# Editing a minibinder against an Acinetobacter NlpC/P60 protein

The starting design is an 85-residue helical minibinder that rests its second and third helices against an NlpC/P60 domain-containing protein from Acinetobacter. All structures and effects on binding described here are computed by a structure prediction model, not measured.

Target sequence: MSIDNLLDRTWSNEYTCNEFAIEAWMQITGEDIAKRLQDSLNGQKPFKKLRKQKSPCIVYMTNNDRSSTHVGLFYCDKLLHLTPCGVQFIPLEFMQNHFKEVRFYK

Starting design: MKYEEDFERLYTAVKKGLSKKELMRHQDSVALFVSDNLKVFGPLVPKARKLPKAIHEYKGGNYDKPLEAGEELYAAFLKVKAENN

Backbone model:
């Protein structure tokens, strides 16, 4: 499944990592996860936590401070996510140097 | 500091005119750091967006755009670092 058409997405107040993850998940899987992702970010548990990554799965990434949960997808053995600096499709190990905690869900 | 090395590697790669693939590898590391540390390094975001665009648009010949973007990002990094250390 190609993701080349997603690489030009740009972060804005109305389109963040959350909206990107929803769009990318729909393209990759055909499933609309907007409601489930919103519920998850509101503290509900609509996804099953995975012991380790699977392709595809949802990736939650957090730094030391609580609130800012960053969301991406693990796909084709890489992290696909939108950042303020643009879309990245990078090896997962980059996360270990920049985020305190990485969790996988599906 | 590990993040200082990432910025230095990117700047060195830009000055040497390395391949698009190699430049983007270094750029991705720096962009991730900036995105994860917006409280301090948020002012770098515009320049961190500009560099990969310049790299992707470069078709050979005049290297001024990638070089200028890389120099601007590194200069902005040094300024922010000095203001916060």
């Amino acid at each position: 499944m190609s993701i080349d058409n997603l690489l030009d997405r740009t972060w804005s107040n109305e389109y963040t990592c959350n909206e990107f993850a929803i769009e990318a998940w729909m393209q990759i899987t055909g499933e609309d996860i907007a409601k489930r992702l919103q519920d998850s970010l509101n503290g509900q548990k609509p996804f099953k936590k995975l012991r380790k990554q699977k392709s595809p799965c949802i990736v939650y990434m957090t730094n030391n401070d609580r609130s800012s949960t960053h969301v991406g997808l693990f796909y084709c053995d890489k992290l696909l996510h939108l950042t303020p600096c643009g879309v990245q499709f990078i090896p997962l190990e980059f996360m270990q140097n920049h985020f305190k905690e990485v969790r996988f869900y599906k | 500091m590990k993040y200082e090395e990432d910025f230095e590697r990117l700047y060195t790669a830009v000055k040497k005119g390395l391949s698009k693939k190699e430049l983007m590898r270094h750029q991705d590391s720096v962009a991730l750091f900036v995105s994860d540390n917006l409280k301090v390094f948020g002012p770098l975001v515009p320049k961190a967006r500009k560099l990969p665009k310049a790299i992707h648009e470069y078709k050979g010949g005049n290297y001024d755009k990638p070089l200028e973007a890389g120099e601007e990002l590194y200069a902005a990094f040094l300024k922010v670092k000095a203001e916060n250390n």

On the binder's helix 2, Asp28 lies against target Ile90 and uses its backbone to hydrogen-bond to target Gln88. Binder Leu32 meets a patch formed by the target's Phe94, Met95 and His98, and binder Asp36 also touches that histidine.

The other contacts gather around a target loop comprising Thr83, Pro84 and Cys85. From helix 2, Ser35 hydrogen-bonds to Thr83 and touches Pro84, while Ala31 and Val34 adjoin Cys85. From helix 3, Leu38 and Val45 meet Pro84, and Ala48 and Arg49 meet Cys85, with the arginine also hydrogen-bonding to the backbone of Pro84.

Each variant is made from, and compared with, the parent sequence, meaning the best design so far. An edit is carried forward only if it improves the prediction.

## 1. R49G

With R49G in helix 3, the design is predicted to bind worse. Glycine removes the side chain that touches target Cys85 and hydrogen-bonds to the backbone of target Pro84, and it may also loosen the helix. The variant cannot be placed reliably on the target, so both explanations remain inferences.

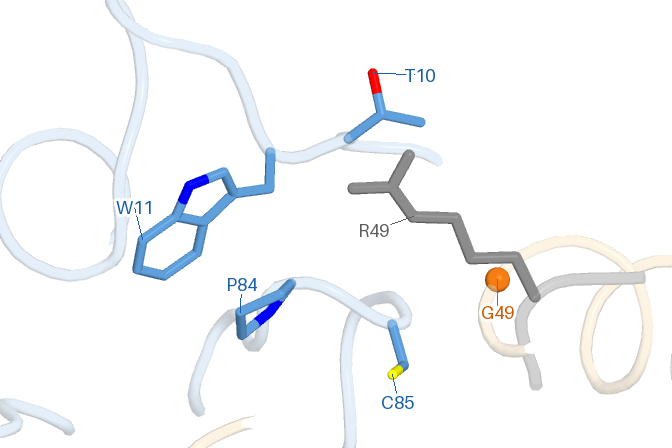
R49G is shown with the old side chain in gray, the new residue in orange, and target Thr10, Trp11, Pro84 and Cys85 in blue. These views use one predicted model apiece and draw its polar contacts as dashes; some don't hold up in repeat predictions, and the text doesn't count them.

## 2. L38V

The helix 3 edit L38V is predicted to be tolerated, with no clear gain. Valine touches target Pro84 as leucine does, suggesting that a shorter hydrophobic side chain suffices beside the proline ring. The parent sequence keeps Leu38.

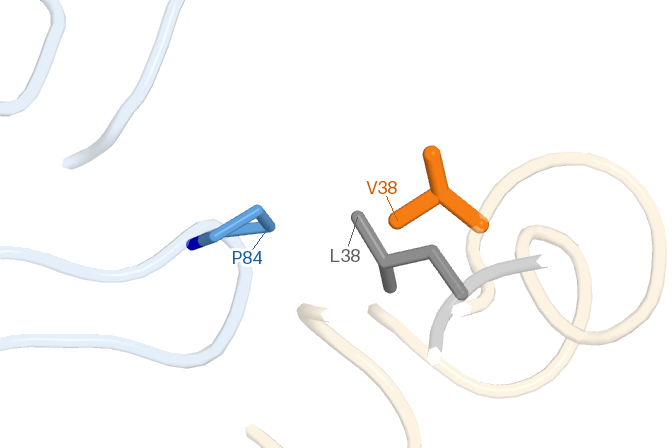
L38V is shown beside target Pro84.

## 3. V34Q

V34Q, in helix 2, is predicted to be damaging. Valine offers target Cys85 a compact nonpolar surface, whereas glutamine is longer and ends in an amide that needs water or a hydrogen-bonding partner. That may be a poor match here, although the variant's placement is too uncertain to assign new contacts.

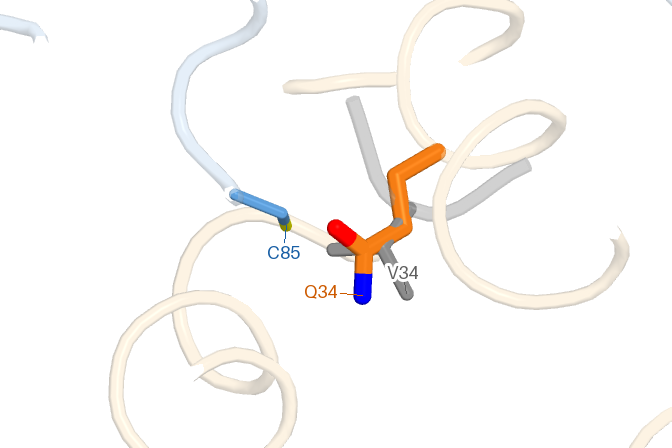
The V34Q variant is laid onto the earlier design's pose beside target Cys85.

## 4. L32V

Shortening a helix 2 side chain through L32V gives a variant predicted to bind worse. Leucine spans target Phe94, Met95 and His98, but with valine no dependable arrangement of the complex emerges. Valine branches close to the backbone and probably lacks the reach to cover this largely hydrophobic patch.

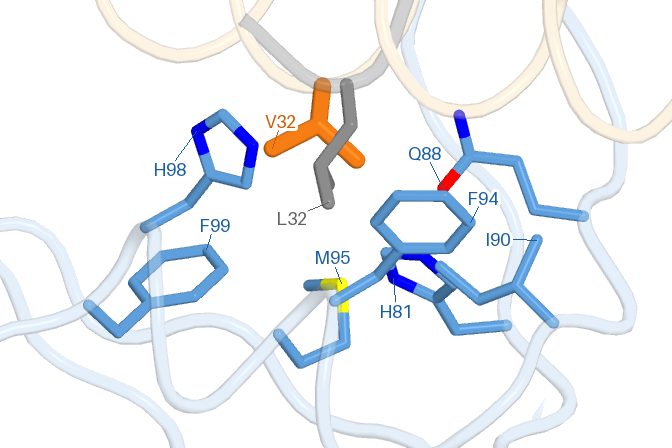
L32V appears among target residues including Gln88, Phe94, Met95 and His98.

## 5. A31G

A31G leaves predicted binding about the same. Alanine on helix 2 rests against target Cys85, while glycine only grazes target Cys85 and Gln88. Elsewhere, binder Arg49 gains contact with target Thr10. The alanine methyl group appears dispensable, but removing it brings no advantage, so Ala31 stays.

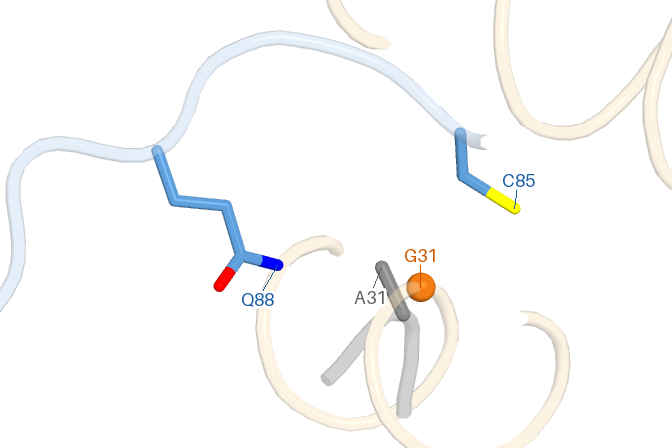
A31G is shown with target Cys85 and Gln88.

## 6. A31Q

At the same position, A31Q is predicted to be damaging. Alanine's contact with target Cys85 gives way to a complex whose geometry is uncertain. Since glycine is tolerated, a reasonable inference is that this site suits small residues and has difficulty accommodating a long polar one.

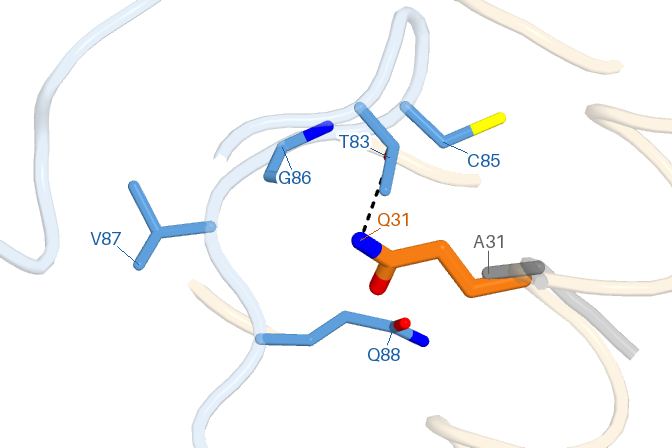
A31Q appears near target Thr83, Cys85, Gly86, Val87 and Gln88.

## 7. S35V

The S35V variant is predicted to bind worse. Serine on helix 2 touches target Pro84 and hydrogen-bonds to target Thr83. Valine has no hydroxyl for such a bond and adds bulk beside the loop. Either change could matter, and without a trustworthy model of the bound variant they cannot be separated.

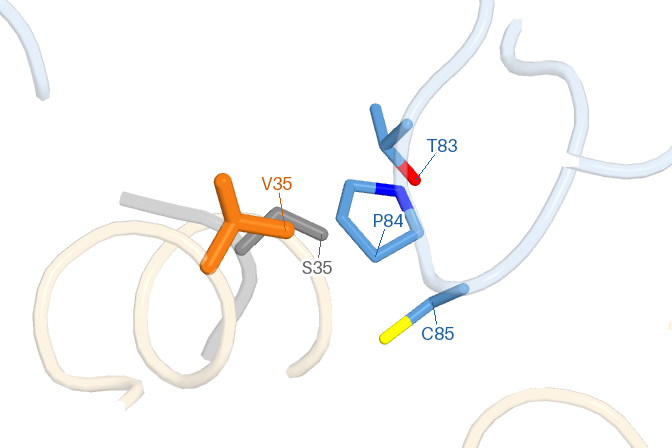
S35V is shown beside target Thr83, Pro84 and Cys85.

## 8. F33I

With F33I in helix 2, the design is predicted to bind far better. Phenylalanine only brushes target His98, whereas isoleucine settles against it. Binder Ala31 meanwhile loses contact with target Cys85. The smaller, branched side chain may let the helix seat more comfortably, though these modest contact changes do not fully explain so large a gain. Ile33 enters the parent sequence.

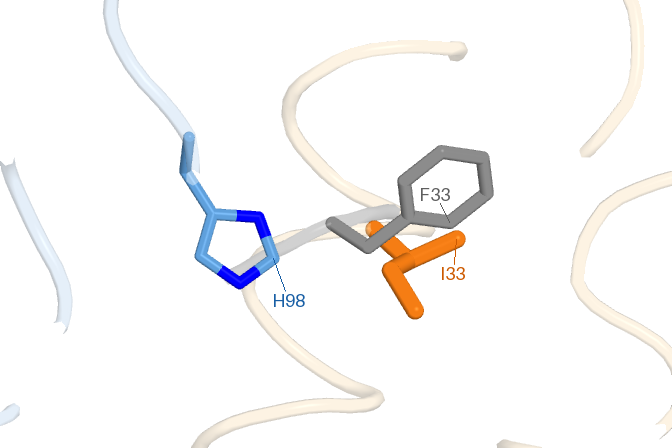
F33I is shown next to target His98.

## 9. A48Y

A48Y, in helix 3, is predicted to be severely damaging. Alanine reaches target Cys85 with just a methyl group, which implies a close approach between helix and loop. A tyrosine ring probably cannot fit in that space, although the variant yields no reliable bound arrangement in which to check this.

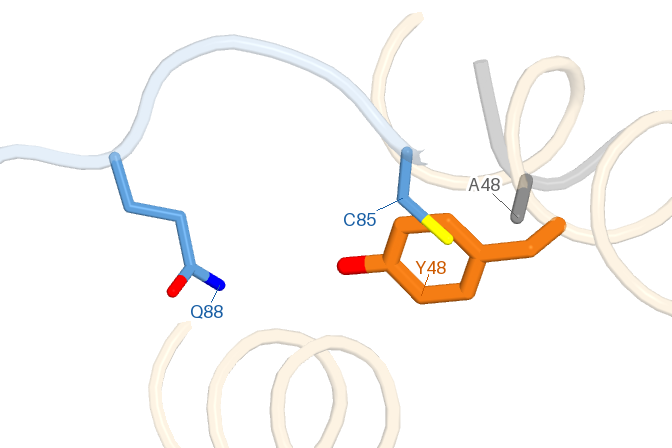
A48Y appears with target Cys85 and Gln88.

## 10. R49L

R49L produces a variant predicted to bind far worse. In the current parent sequence, Arg49 touches target Thr10 and Cys85 and hydrogen-bonds to the backbones of target Trp11 and Pro84. Leucine retains only the Cys85 contact, while binder Arg25 gains one with target Phe94. The likely cost is the polar bridge between target loops, which neither leucine nor glycine can supply.

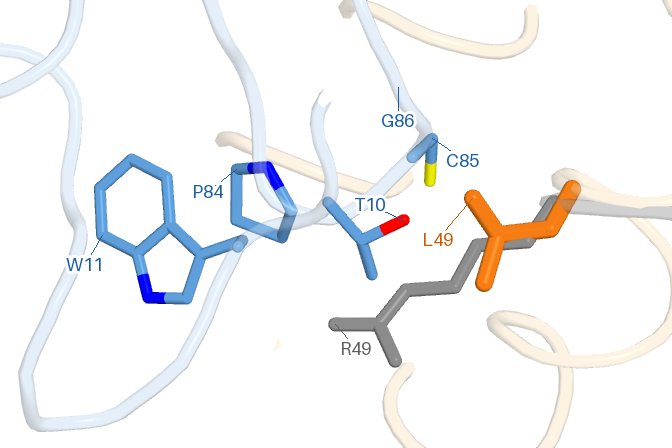
R49L is shown among target Thr10, Trp11, Pro84, Cys85 and Gly86.

## 11. H56R

Farther along helix 3, H56R is predicted to be advantageous. Histidine makes no persistent contact with the target, but arginine lies against target Leu7 and hydrogen-bonds to its backbone. Arginine's length and hydrogen-donating guanidinium group plausibly extend the interface to a site beyond histidine's reach. Arg56 is carried forward alongside Ile33.

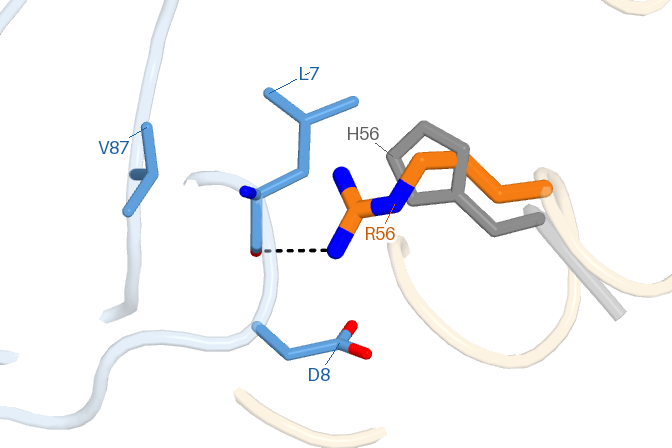
H56R appears near target Leu7, Asp8 and Val87.

## 12. L32Y

The L32Y variant is predicted to bind far worse. Leucine now contacts target Gln88, Phe94, Met95 and His98. Tyrosine keeps Met95 and His98, adds target Phe99 and hydrogen-bonds to the His98 backbone, but gives up Gln88 and Phe94.

The changes spread along helix 2, where Asp28 stops resting against target Gln88 and Ser35 loses its hydrogen bond to target Thr83. The large ring seems to make its own contacts at the expense of the helix's overall fit.

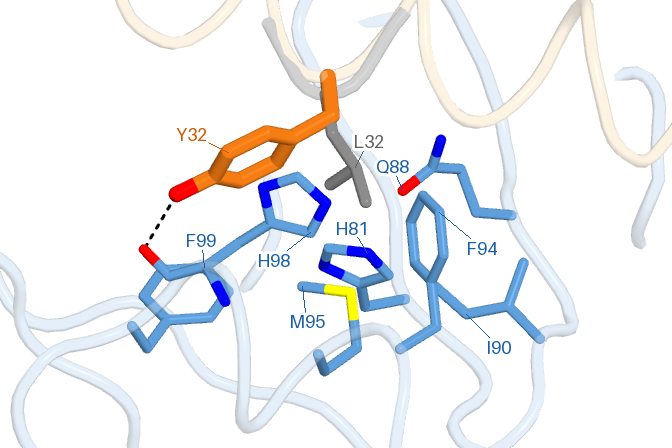
L32Y is shown among target residues including Gln88, Phe94, Met95, His98 and Phe99.

## 13. L32I

L32I, which exchanges leucine for its isomer, is predicted to be damaging. Isoleucine stays in touch with target Gln88 and His98 but loses target Phe94 and Met95. Because size and hydrophobicity hardly change, shape is the likely cause: like valine, isoleucine branches nearer the backbone than leucine does.

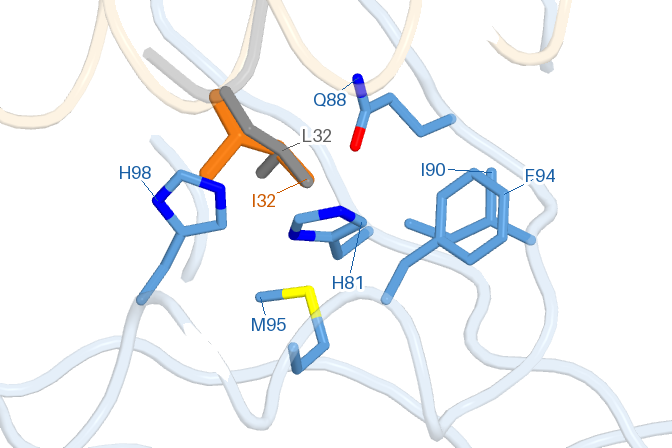
L32I appears with target residues including Gln88, Phe94, Met95 and His98.

## 14. V45M

With V45M in helix 3, the design is predicted to bind worse. Valine only skims target Pro84 and Cys85. Methionine makes fuller contact with Pro84, and binder Ser35 gains a hydrogen bond to the Cys85 backbone. These apparently useful contacts do not explain the outcome.

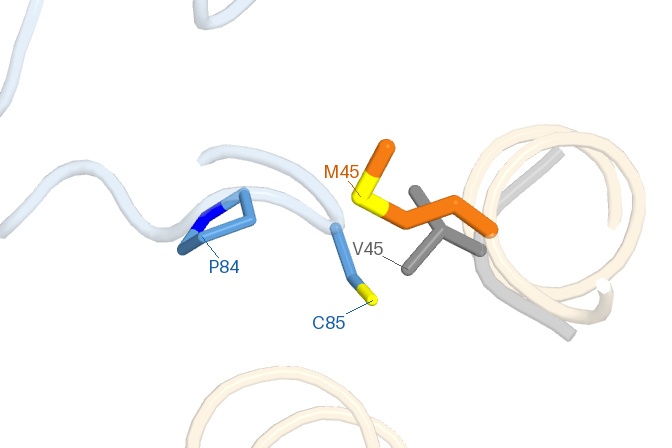
V45M is shown beside target Pro84 and Cys85.

## 15. L32N

L32N is predicted to be strongly damaging. Asparagine hydrogen-bonds to target Gln88 and still touches target His98, but leucine's contacts with target Phe94 and Met95 disappear. Binder Ser35 also loses its bond to target Thr83. A new polar interaction appears to be poor compensation for uncovering a hydrophobic patch and disturbing a neighbor.

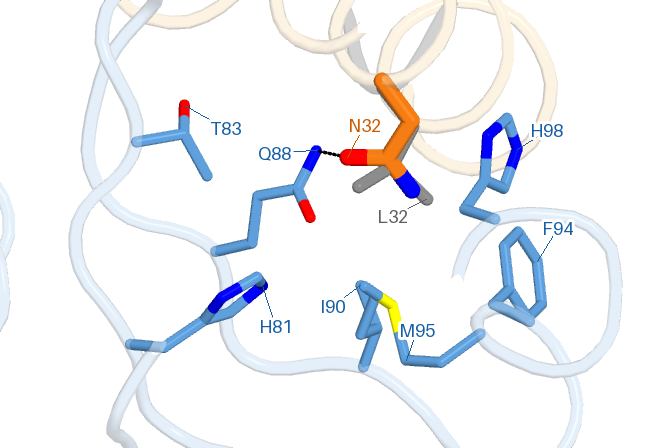
L32N appears among target residues including Thr83, Gln88, Phe94, Met95 and His98.

## 16. A48L

The variant carrying A48L is predicted to bind far worse. Leucine contacts target Cys85 as alanine does, and binder Ala31 regains contact with that residue, so the contacts alone do not account for the decline. Taken with A48Y, the result suggests that extra bulk here hinders the close approach of helix 3.

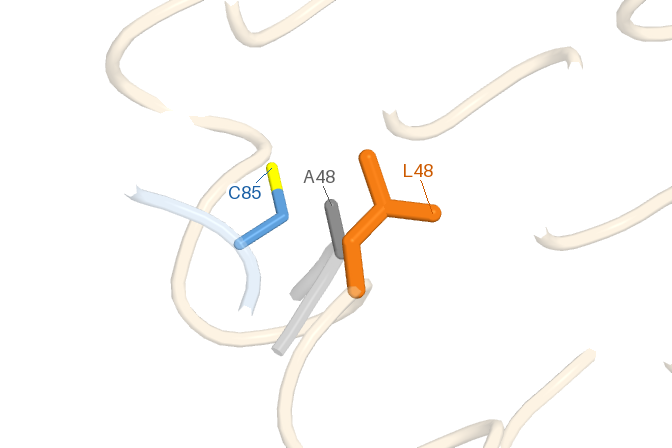
A48L is shown next to target Cys85.

## 17. S29K

S29K, in helix 2, gives a variant predicted to bind better. Serine scarcely reaches target Phe94, while lysine lies against it. Although charged at its tip, lysine has a hydrocarbon stem that can cover part of an aromatic ring, which may explain the benefit. Lys29 joins the parent sequence.

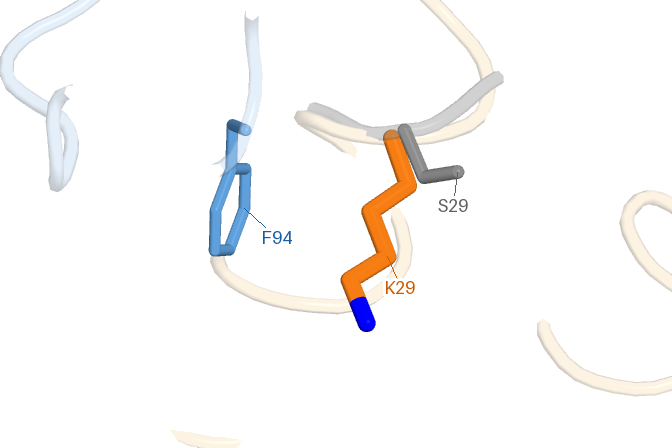
S29K is shown beside target Phe94.

## 18. P66V

P66V, in helix 4, is predicted to be neutral. Neither proline nor valine maintains contact with the target. A hydrogen bond appears elsewhere, between binder Asp28 and target Gln88, but brings no clear overall benefit, and the parent sequence keeps Pro66.

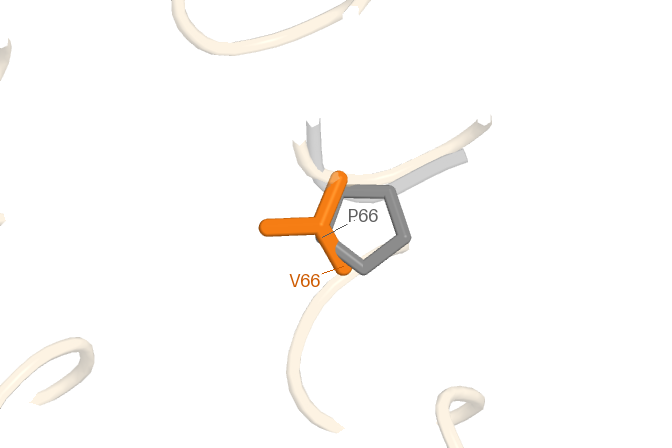
P66V is shown with no target residue close enough to be drawn.

## The resulting design

The best design overall is variant 17, which combines S29K/F33I/H56R. It is predicted to bind far better than the starting design, and its interface is modelled with confidence.

Final sequence: MKYEEDFERLYTAVKKGLSKKELMRHQDKVALIVSDNLKVFGPLVPKARKLPKAIREYKGGNYDKPLEAGEELYAAFLKVKAENN

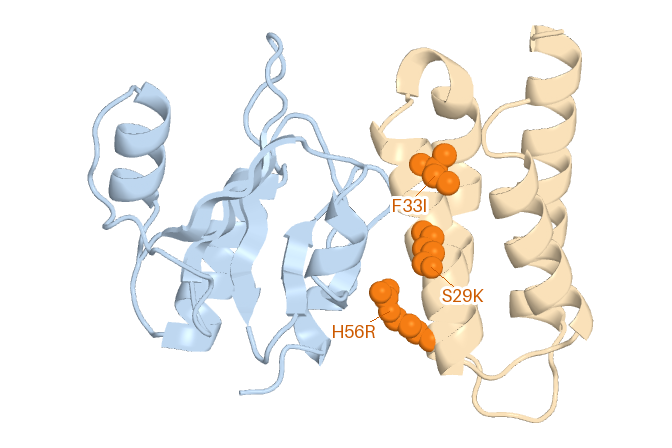
The whole final complex shows the target in pale blue and the binder in pale orange, with the S29K/F33I/H56R side chains as orange spheres.

## What this target wants from a binder

Along the binder's helix 2, the predictions favor closely fitted coverage of the target patch around Phe94, Met95 and His98. Leu32 is central, and is preferred to every shorter, differently branched, aromatic or polar replacement tried. Lysine is favored over serine at position 29, where it joins Arg25 against target Phe94. Isoleucine is strongly favored over phenylalanine at position 33, though Ile33 is not among the final design's direct contacts and may act indirectly. Asp28 and Asp36 hydrogen-bond to target Gln88 and His98 respectively, but no variant tests their importance.

Around the target loop from Thr83 to Cys85, the predictions favor compact binder residues: nonpolar valine at 34, hydrogen-bonding serine at 35, alanine at 48, alanine or glycine at 31, and valine over methionine at 45. Long hydrogen-bond donors are favored on helix 3, where Arg49 reaches the target backbone at Trp11 and Pro84, and Arg56 reaches it at Leu7 and, in the final design, Val87. Binder positions 38 and 66 accept valine with little predicted effect.

The edits to avoid, according to these predictions, are those that add bulk at binder position 48, put glutamine at 31 or 34, reshape Leu32, or remove the hydrogen-bonding groups of Ser35 and Arg49. An added contact is most promising when it leaves the surrounding fit intact.